# Remodelling a nanobody interface on a YbhB/YbcL family protein

The surface covered by this nanobody is built mostly from loops, with one strand contributing an exposed aromatic ring. It is a mixed surface: phenylalanine and proline offer greasy patches, while an aspartate and several arginines put both kinds of charge within reach. The target is a YbhB/YbcL family Raf kinase inhibitor-like protein from Actinomycetes, and the sequence shown may be a single domain of it.

All structures and binding effects here are computed estimates, which experiments would still have to confirm.

Target sequence: MTPHEPAREGSIRVTGGTGDDCCVQPGVNEGDEIPRRFTCDGIDVSPPLNFTGLPEQTAELAVLVEDPDAPTGTFTHWVMWGIEPDLSGLGEGEAPTGAVQGRNDFGRRAYGGPSPPRGRSHRYVFEVLALSEPLGLAEGASAADLRRATAGKVLASGRLTGRYRRG

Starting nanobody sequence: QVQLVETGGGSVQAGDSLTLSCAASERISSIYILGWYRQVPGKEREPVAALLVSDGRTNYADSVEGRFTISRDNAKNTMYLRMSSLKPEDTAVYYCAAEDISRGYYSEQYWGQGTQVTVSS

In silico complex, binder last:
Amino acid sequence: MTPHEPAREGSIRVTGGTGDDCCVQPGVNEGDEIPRRFTCDGIDVSPPLNFTGLPEQTAELAVLVEDPDAPTGTFTHWVMWGIEPDLSGLGEGEAPTGAVQGRNDFGRRAYGGPSPPRGRSHRYVFEVLALSEPLGLAEGASAADLRRATAGKVLASGRLTGRYRRG
Amino acid sequence: QVQLVETGGGSVQAGDSLTLSCAASERISSIYILGWYRQVPGKEREPVAALLVSDGRTNYADSVEGRFTISRDNAKNTMYLRMSSLKPEDTAVYYCAAEDISRGYYSEQYWGQGTQVTVSS
Repeated sequence: MTPHEPAREGSIRVTGGTGDDCCVQPGVNEGDEIPRRFTCDGIDVSPPLNFTGLPEQTAELAVLVEDPDAPTGTFTHWVMWGIEPDLSGLGEGEAPTGAVQGRNDFGRRAYGGPSPPRGRSHRYVFEVLALSEPLGLAEGASAADLRRATAGKVLASGRLTGRYRRG
Repeated sequence: QVQLVETGGGSVQAGDSLTLSCAASERISSIYILGWYRQVPGKEREPVAALLVSDGRTNYADSVEGRFTISRDNAKNTMYLRMSSLKPEDTAVYYCAAEDISRGYYSEQYWGQGTQVTVSS
């Protein structure tokens, strides 16, 4: 055993799920424009997501959606944890029973869709964290609070990146 | 309709300080980002400073970090850009902006008319 090898977190595959009504309504695809439905220009609901590759020891999932291209620096669109580890995804607009929502950077305890300045394409990173233990964070915690609380507890993570331009 | 008005621009010498003000015509309860931008003739308008309303977090362009400070006074519906250690390359028209998240599914940006800042060497 070599003492210099760092601890590693595993990888989760995160993909866009099917929309609310069967396969006609697309979800988010890696690298592609986010469907208007899930943005400020549509009905502003969270997109469906699928997860695979969750470690067997996973006690809880967390979801974090961020825009790294915002003028304020990284802007948080969604913070949610307390998600049961036996789920293989989230439906459109779903907050599963028992899940806890933190405060996004709009100041709300909810998903807020892409709202970039007109004429500029921004990236939106949907991150899923598989956690070794429940977090115990109070409702309304920030993304920064979530990242501090998950330090040393992330068994695996995965990302899905979409883009959106208004206008 | 909300109007933003910049004041405080002018001509100064390199090394001087200047404070810009941006007054809103009315309270804007749904604003989530306040910002300052600048534009040099022939170039695109670029962000200079931004303030996140929900928690007061700020961000600055690398070229002004450590020299410029964005702030606000909610009682006066006014935001400020304090500019110190000014350089000739800071010469530009400065615009204030507010990003409003409207009820429903759209948002709008409000812009001031701009104020000229000229820094002589």

Residues are numbered sequentially along each chain, not by an antibody scheme.

In the starting model, CDR1 of the nanobody placed Tyr32 on target Phe75 and Phe106, and Ile33 on target Thr72 and Phe75. From CDR2, Ala50 and Leu52 added non-polar packing, Arg57 formed a salt bridge with target Asp105, and Asn59 hydrogen-bonded to the backbone of target Pro71. Binder Asp55 sat near target Asp105, an unfavorable pairing of like charges. In CDR3, Ser107 hydrogen-bonded to target Arg166 and Gln109 packed against target Pro117. This design was the first baseline.

## Tyrosine 32 to tryptophan

This CDR1 mutant ranked far lower than the baseline, which was kept. Tyr32 had packed on target Phe75 and Phe106; with Trp32, the model no longer placed the nanobody reliably. Tryptophan is also aromatic, so the likely difficulty is its larger size.

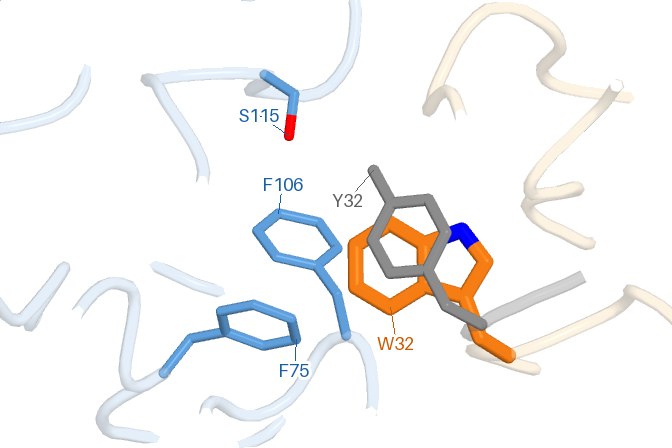
Close-up of tyrosine 32 to tryptophan, with the old side chain in gray, the new one in orange, and target residues Phe75, Phe106 and Ser115 in blue. Only one of the repeated predictions is pictured each time, with dashes for its possible hydrogen bonds; only those that persist from model to model count as bonds in the text.

## Arginine 57 to glutamine

Predicted affinity decreased sharply with this CDR2 mutation, and the baseline stayed in place. Arg57 had paired with target Asp105 through a salt bridge. Glutamine is polar but uncharged, so it cannot replace that bond, which probably explains why no dependable binding arrangement emerged.

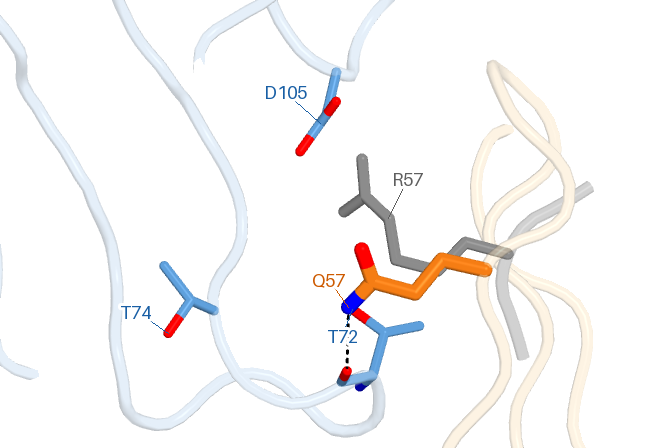
Close-up of arginine 57 to glutamine, with target residues Thr72, Thr74 and Asp105.

## Asparagine 59 to glutamine

Here too the mutant ranked far lower, and it was not carried forward. The side chain of Asn59, in CDR2, had hydrogen-bonded to the backbone of target Pro71 while packing on Thr72 and Gly73. Glutamine carries the same amide on a longer side chain. The model lost its confident placement, perhaps because the extra length did not fit.

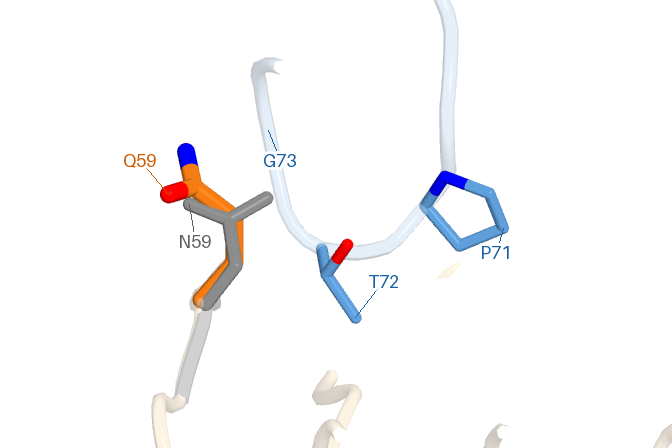
Close-up of asparagine 59 to glutamine, with target residues Pro71, Thr72 and Gly73.

## Arginine 57 to glycine

Removing the side chain at position 57 was predicted to destabilize the complex, plainly though not drastically, so the baseline was unchanged. The nanobody settled in a different pose, where Gly57 only grazed target Arg148. As with glutamine, the positive charge facing target Asp105 was gone, a plausible reason for the lower rank.

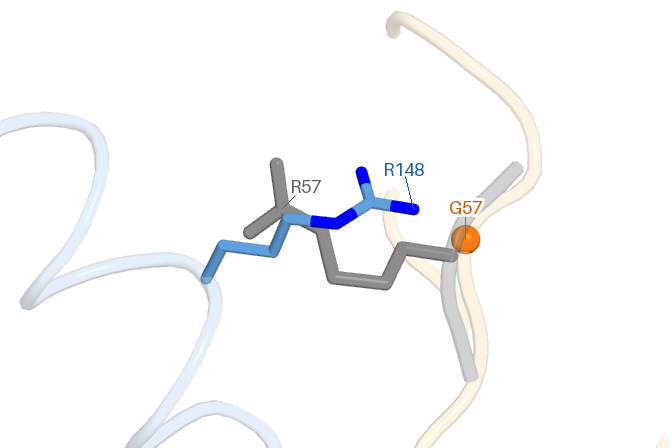
Close-up of arginine 57 to glycine, with the old binder laid onto the new pose and target residue Arg148 shown.

## Alanine 50 to leucine with tyrosine 105 to lysine

Together, these mutations in CDR2 and CDR3 ranked lower, and neither was kept. Leu50 still packed on target Pro71 and Thr72, as Ala50 had, and Lys105 kept only the slight contact that Tyr105 had made with target residues 40 to 43. Elsewhere, binder Ser54 now packed on target Asp105, but Asn59 lost its hydrogen bond to Pro71 and Ser107 lost its backbone hydrogen bond to Arg166. Those losses may account for the drop; which mutation caused them is unresolved.

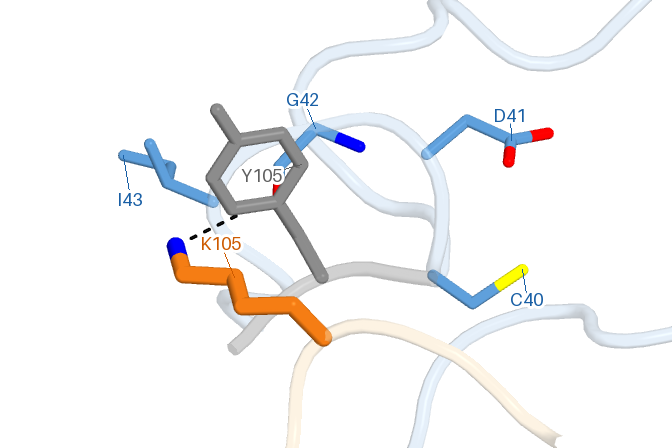
Close-up of the tyrosine 105 to lysine mutation, with target residues Cys40, Asp41, Gly42 and Ile43.

## Isoleucine 33 to tryptophan

The baseline survived this CDR1 mutation as well, since the mutant ranked far lower. Ile33 had packed on target Thr72 and Phe75, whereas Trp33 packed on Pro117. New polar contacts appeared: Tyr32 and Glu99 of the binder hydrogen-bonded to target Ser115, and Glu99 formed a salt bridge with target Arg166. The contact list therefore does not by itself explain so large a fall, although tryptophan's bulk may have displaced a well-fitted side chain.

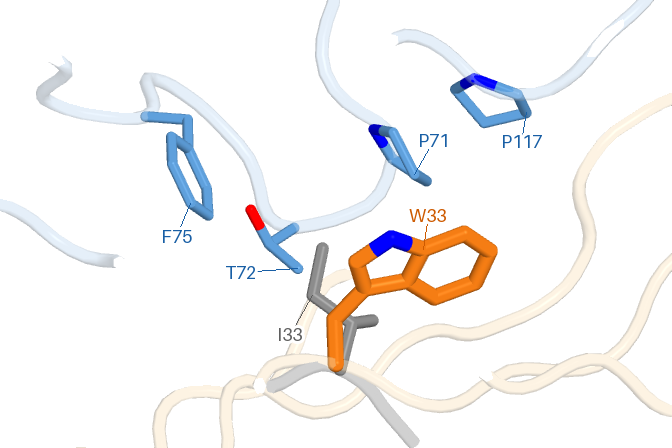
Close-up of isoleucine 33 to tryptophan, with target residues Pro71, Thr72, Phe75 and Pro117.

## Tyrosine 32 to glutamate with tyrosine 105 to arginine

This double mutant was predicted to destabilize the complex strongly, and the baseline held. Its pose was too uncertain to interpret contact by contact. Glutamate 32 would set a negative charge where Tyr32 had packed on two target phenylalanines, a poor chemical match. That is a likely contributor, but arginine 105 changed at the same time and its share is unknown.

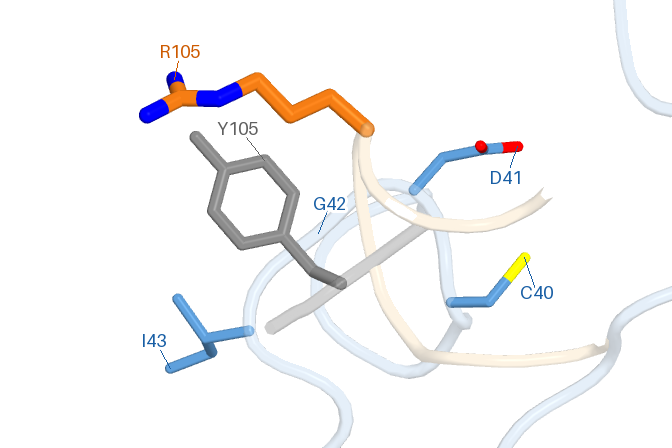
Close-up of the tyrosine 105 to arginine mutation, with the variant laid onto the earlier design's pose and target residues Cys40, Asp41, Gly42 and Ile43 shown.

## Asparagine 59 to valine

Valine at this CDR2 position made predicted affinity fall sharply, so Asn59 remained. Valine is compact, but its side chain cannot form the hydrogen bond that asparagine made to the backbone of target Pro71. Losing that polar group is the probable reason the model found no trustworthy pose.

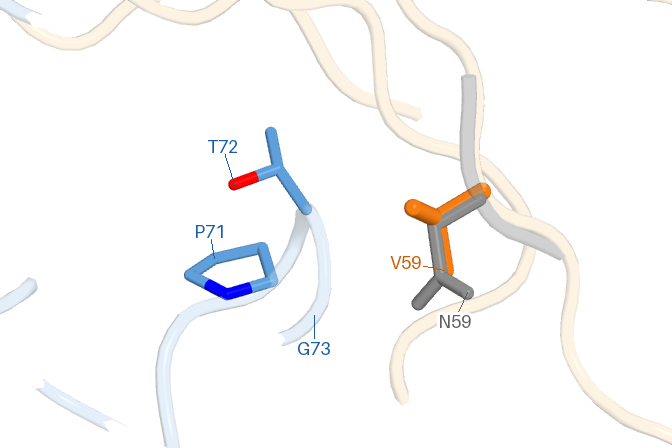
Close-up of asparagine 59 to valine, with target residues Pro71, Thr72 and Gly73.

## Isoleucine 33 to arginine with arginine 57 to lysine

Ranking far lower than the baseline, this pair was not carried forward. No reliable pose came out of the model. Arginine 33 would bring charge to a spot where isoleucine had packed on target Thr72 and Phe75, which probably hurt. Lysine 57 kept the positive charge opposite target Asp105, yet the pairing leaves its own effect unknown.

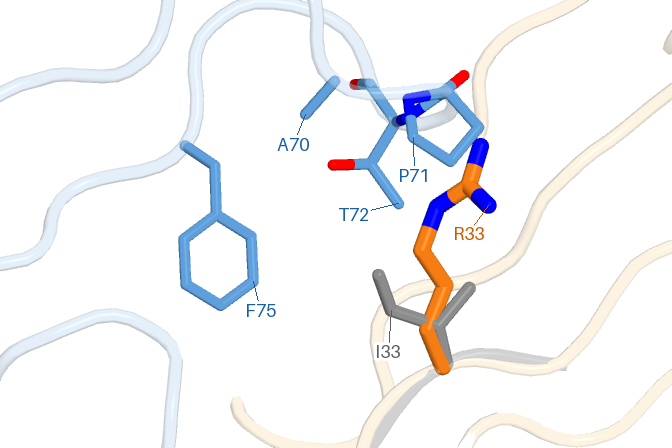
Close-up of the isoleucine 33 to arginine mutation, with the variant laid onto the earlier design's pose and target residues Ala70, Pro71, Thr72 and Phe75 shown.

## Glutamate 99 to proline

Although Glu99, in CDR3, made only slight contact with target Pro71, Ser115 and Pro117, this mutant ranked far lower and the baseline was retained. Confidence in the binding pose disappeared. Lost contacts offer little explanation; proline restricts the backbone, so a disturbed CDR3 shape is a reasonable guess.

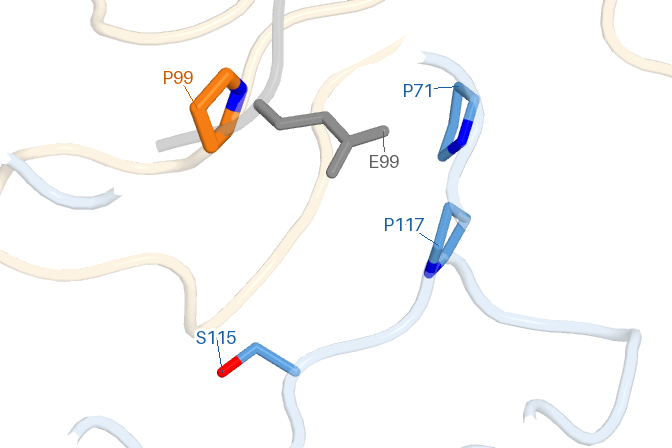
Close-up of glutamate 99 to proline, with target residues Pro71, Ser115 and Pro117.

## Serine 107 to tyrosine

This CDR3 mutant ranked higher and became the new baseline. Ser107 had hydrogen-bonded to target Arg166 through both its side chain and its backbone. Tyr107 gave up those bonds and packed on target Cys40 and Ser115, while the backbone of binder Gly104 gained a hydrogen bond to target Arg108. The larger aromatic surface probably more than repaid the lost polar contacts.

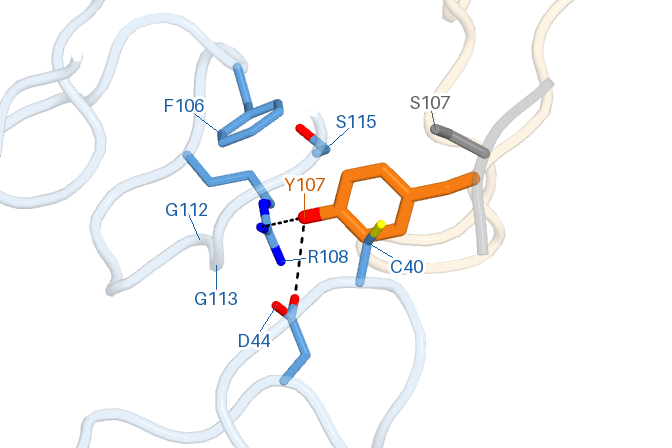
Close-up of serine 107 to tyrosine, with target residues Cys40, Asp44, Phe106, Arg108, Gly112, Gly113 and Ser115.

## Serine 54 to leucine

Added to the tyrosine 107 design, this CDR2 mutation was predicted to stabilize the complex further, and it was carried forward. Ser54 had scarcely reached target Asp105. Leu54 packed on target Arg103, Asp105 and Gly107, and its greater non-polar bulk likely accounts for the gain.

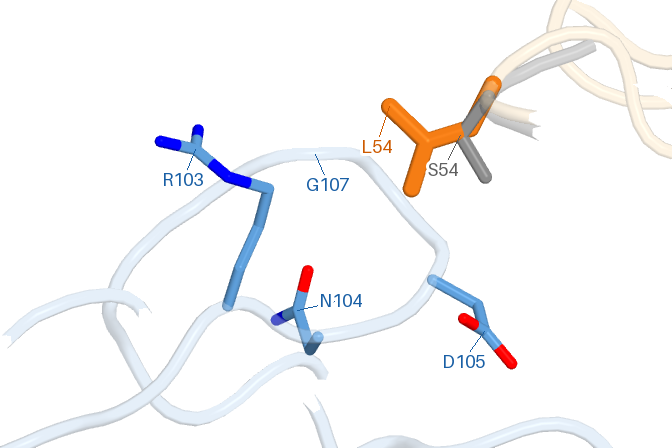
Close-up of serine 54 to leucine, with target residues Arg103, Asn104, Asp105 and Gly107.

## Tyrosine 106 to arginine with glutamine 109 to glutamate

Predicted affinity increased again with this CDR3 pair, and both mutations entered the baseline. Residue 106 had no steady target contact before or after. At position 109, glutamine had packed on target Pro117 and hydrogen-bonded to the backbone of Arg118; glutamate kept that hydrogen bond and added a salt bridge with Arg118. Binder Tyr105 also came to pack on target Arg108, while Gly104 lost its hydrogen bond there. The new charge pairing is a likely source of the gain, but the two mutations were never separated.

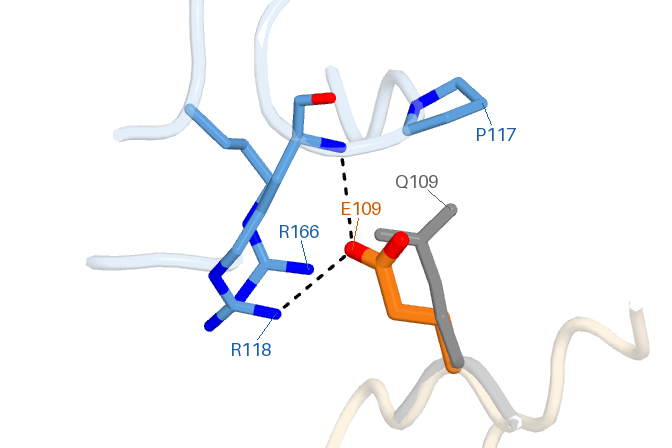
Close-up of the glutamine 109 to glutamate mutation, with target residues Pro117, Arg118 and Arg166.

## Tyrosine 107 to tryptophan

The updated baseline stood, because this mutant ranked far lower. Tyr107 now packed on target Cys40, Phe106 and Ser115 and hydrogen-bonded to Asp44. Trp107 packed on Ser115 and Arg166 instead. Binder Ile101 gained packing on target Phe106, but the Glu109 salt bridge, the Arg45 backbone hydrogen bond to target Arg120 and the Tyr105 packing all disappeared. Tryptophan's larger size may have forced this rearrangement.

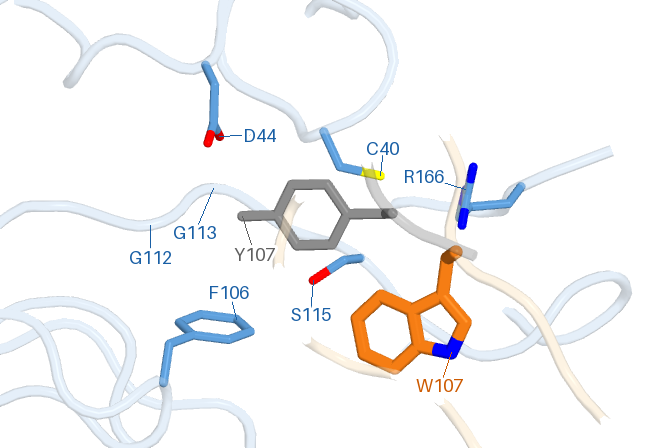
Close-up of tyrosine 107 to tryptophan, with target residues Cys40, Asp44, Phe106, Gly112, Gly113, Ser115 and Arg166.

## Leucine 52 to asparagine with glutamate 109 to methionine

These mutations, in CDR2 and CDR3, were together predicted to destabilize the complex strongly, and neither was kept. Leu52 had packed on target Phe75 and Asp105, and Glu109 had paired with Arg118. The replacements removed a non-polar side chain and a negative charge respectively. Either loss could matter, but with no confident pose to inspect, their effects cannot be divided.

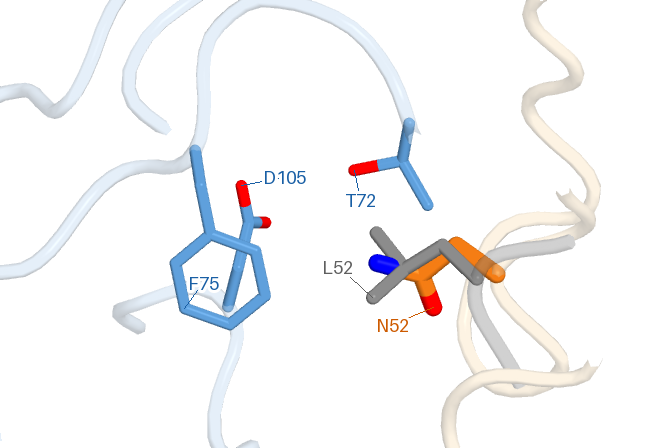
Close-up of the leucine 52 to asparagine mutation, with target residues Thr72, Phe75 and Asp105.

## Glutamate 99 to serine with tyrosine 107 to phenylalanine

This CDR3 double mutant ranked lower, leaving the baseline as it was. Phe107 preserved the packing on target Cys40, Phe106 and Ser115 but, lacking a hydroxyl, lost the hydrogen bond to Asp44. Ser99 had no steady contact, and Glu109 lost its salt bridge with target Arg118. The missing polar contacts plausibly lowered the rank, though neither mutation can be blamed alone.

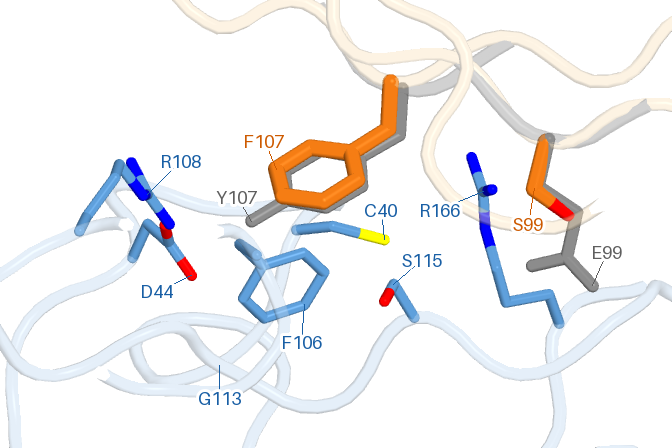
Close-up of tyrosine 107 to phenylalanine and glutamate 99 to serine, with target residues Cys40, Asp44, Phe106, Arg108, Gly113, Ser115 and Arg166.

## Tyrosine 105 to phenylalanine

This CDR3 mutant ranked level with the baseline, so tyrosine was kept. Both Tyr105 and Phe105 packed on target Arg108. The two differ only by a hydroxyl, which seems to contribute little here.

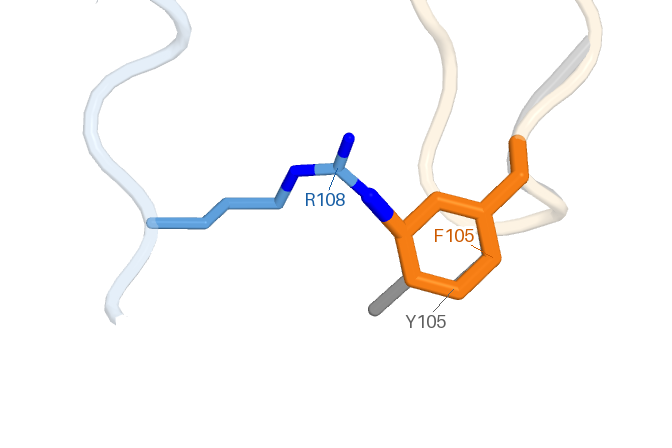
Close-up of tyrosine 105 to phenylalanine, with target residue Arg108.

## The overall best design

The best design was the baseline carrying leucine 54, arginine 106, tyrosine 107 and glutamate 109. It ranked far higher than the starting nanobody, with a confidently predicted interface.

Final nanobody sequence: QVQLVETGGGSVQAGDSLTLSCAASERISSIYILGWYRQVPGKEREPVAALLVLDGRTNYADSVEGRFTISRDNAKNTMYLRMSSLKPEDTAVYYCAAEDISRGYRYEEYWGQGTQVTVSS

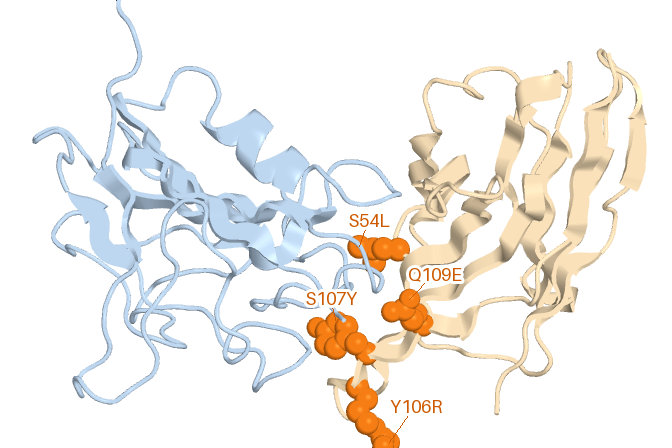
The whole final complex, with the target in pale blue, the binder in pale orange, and the side chains that differ from the start as orange spheres.

## What this target wants from a binder

The predictions favor a compact, non-polar core against target Thr72 and Phe75. Binder position 33 suits isoleucine; tryptophan fared badly, as did arginine in a double mutant. Tyrosine suits position 32 beside Phe75 and Phe106, where tryptophan looked too large and glutamate failed in combination. Leucine at 52 fits the same pattern, with less certainty because its only replacement came with another mutation. At position 54, leucine's added packing was favored over serine.

Polar positions need particular side chains. Arginine 57 faces target Asp105, and losing its charge was costly; lysine was tried only alongside a disruptive change, so it remains an open question. Asparagine 59 appears to need both its amide and its short length.

In CDR3, tyrosine 107 combines aromatic packing with a hydrogen bond to target Asp44. Tryptophan was strongly disfavored, and phenylalanine fell short in a double mutant. A negative charge at 109 looks useful near target Arg118, though its benefit was never isolated. Position 105 tolerates either tyrosine or phenylalanine, while positively charged replacements appeared only in combinations that ranked lower. Proline at 99 is best avoided, even though the residue there hardly meets the target.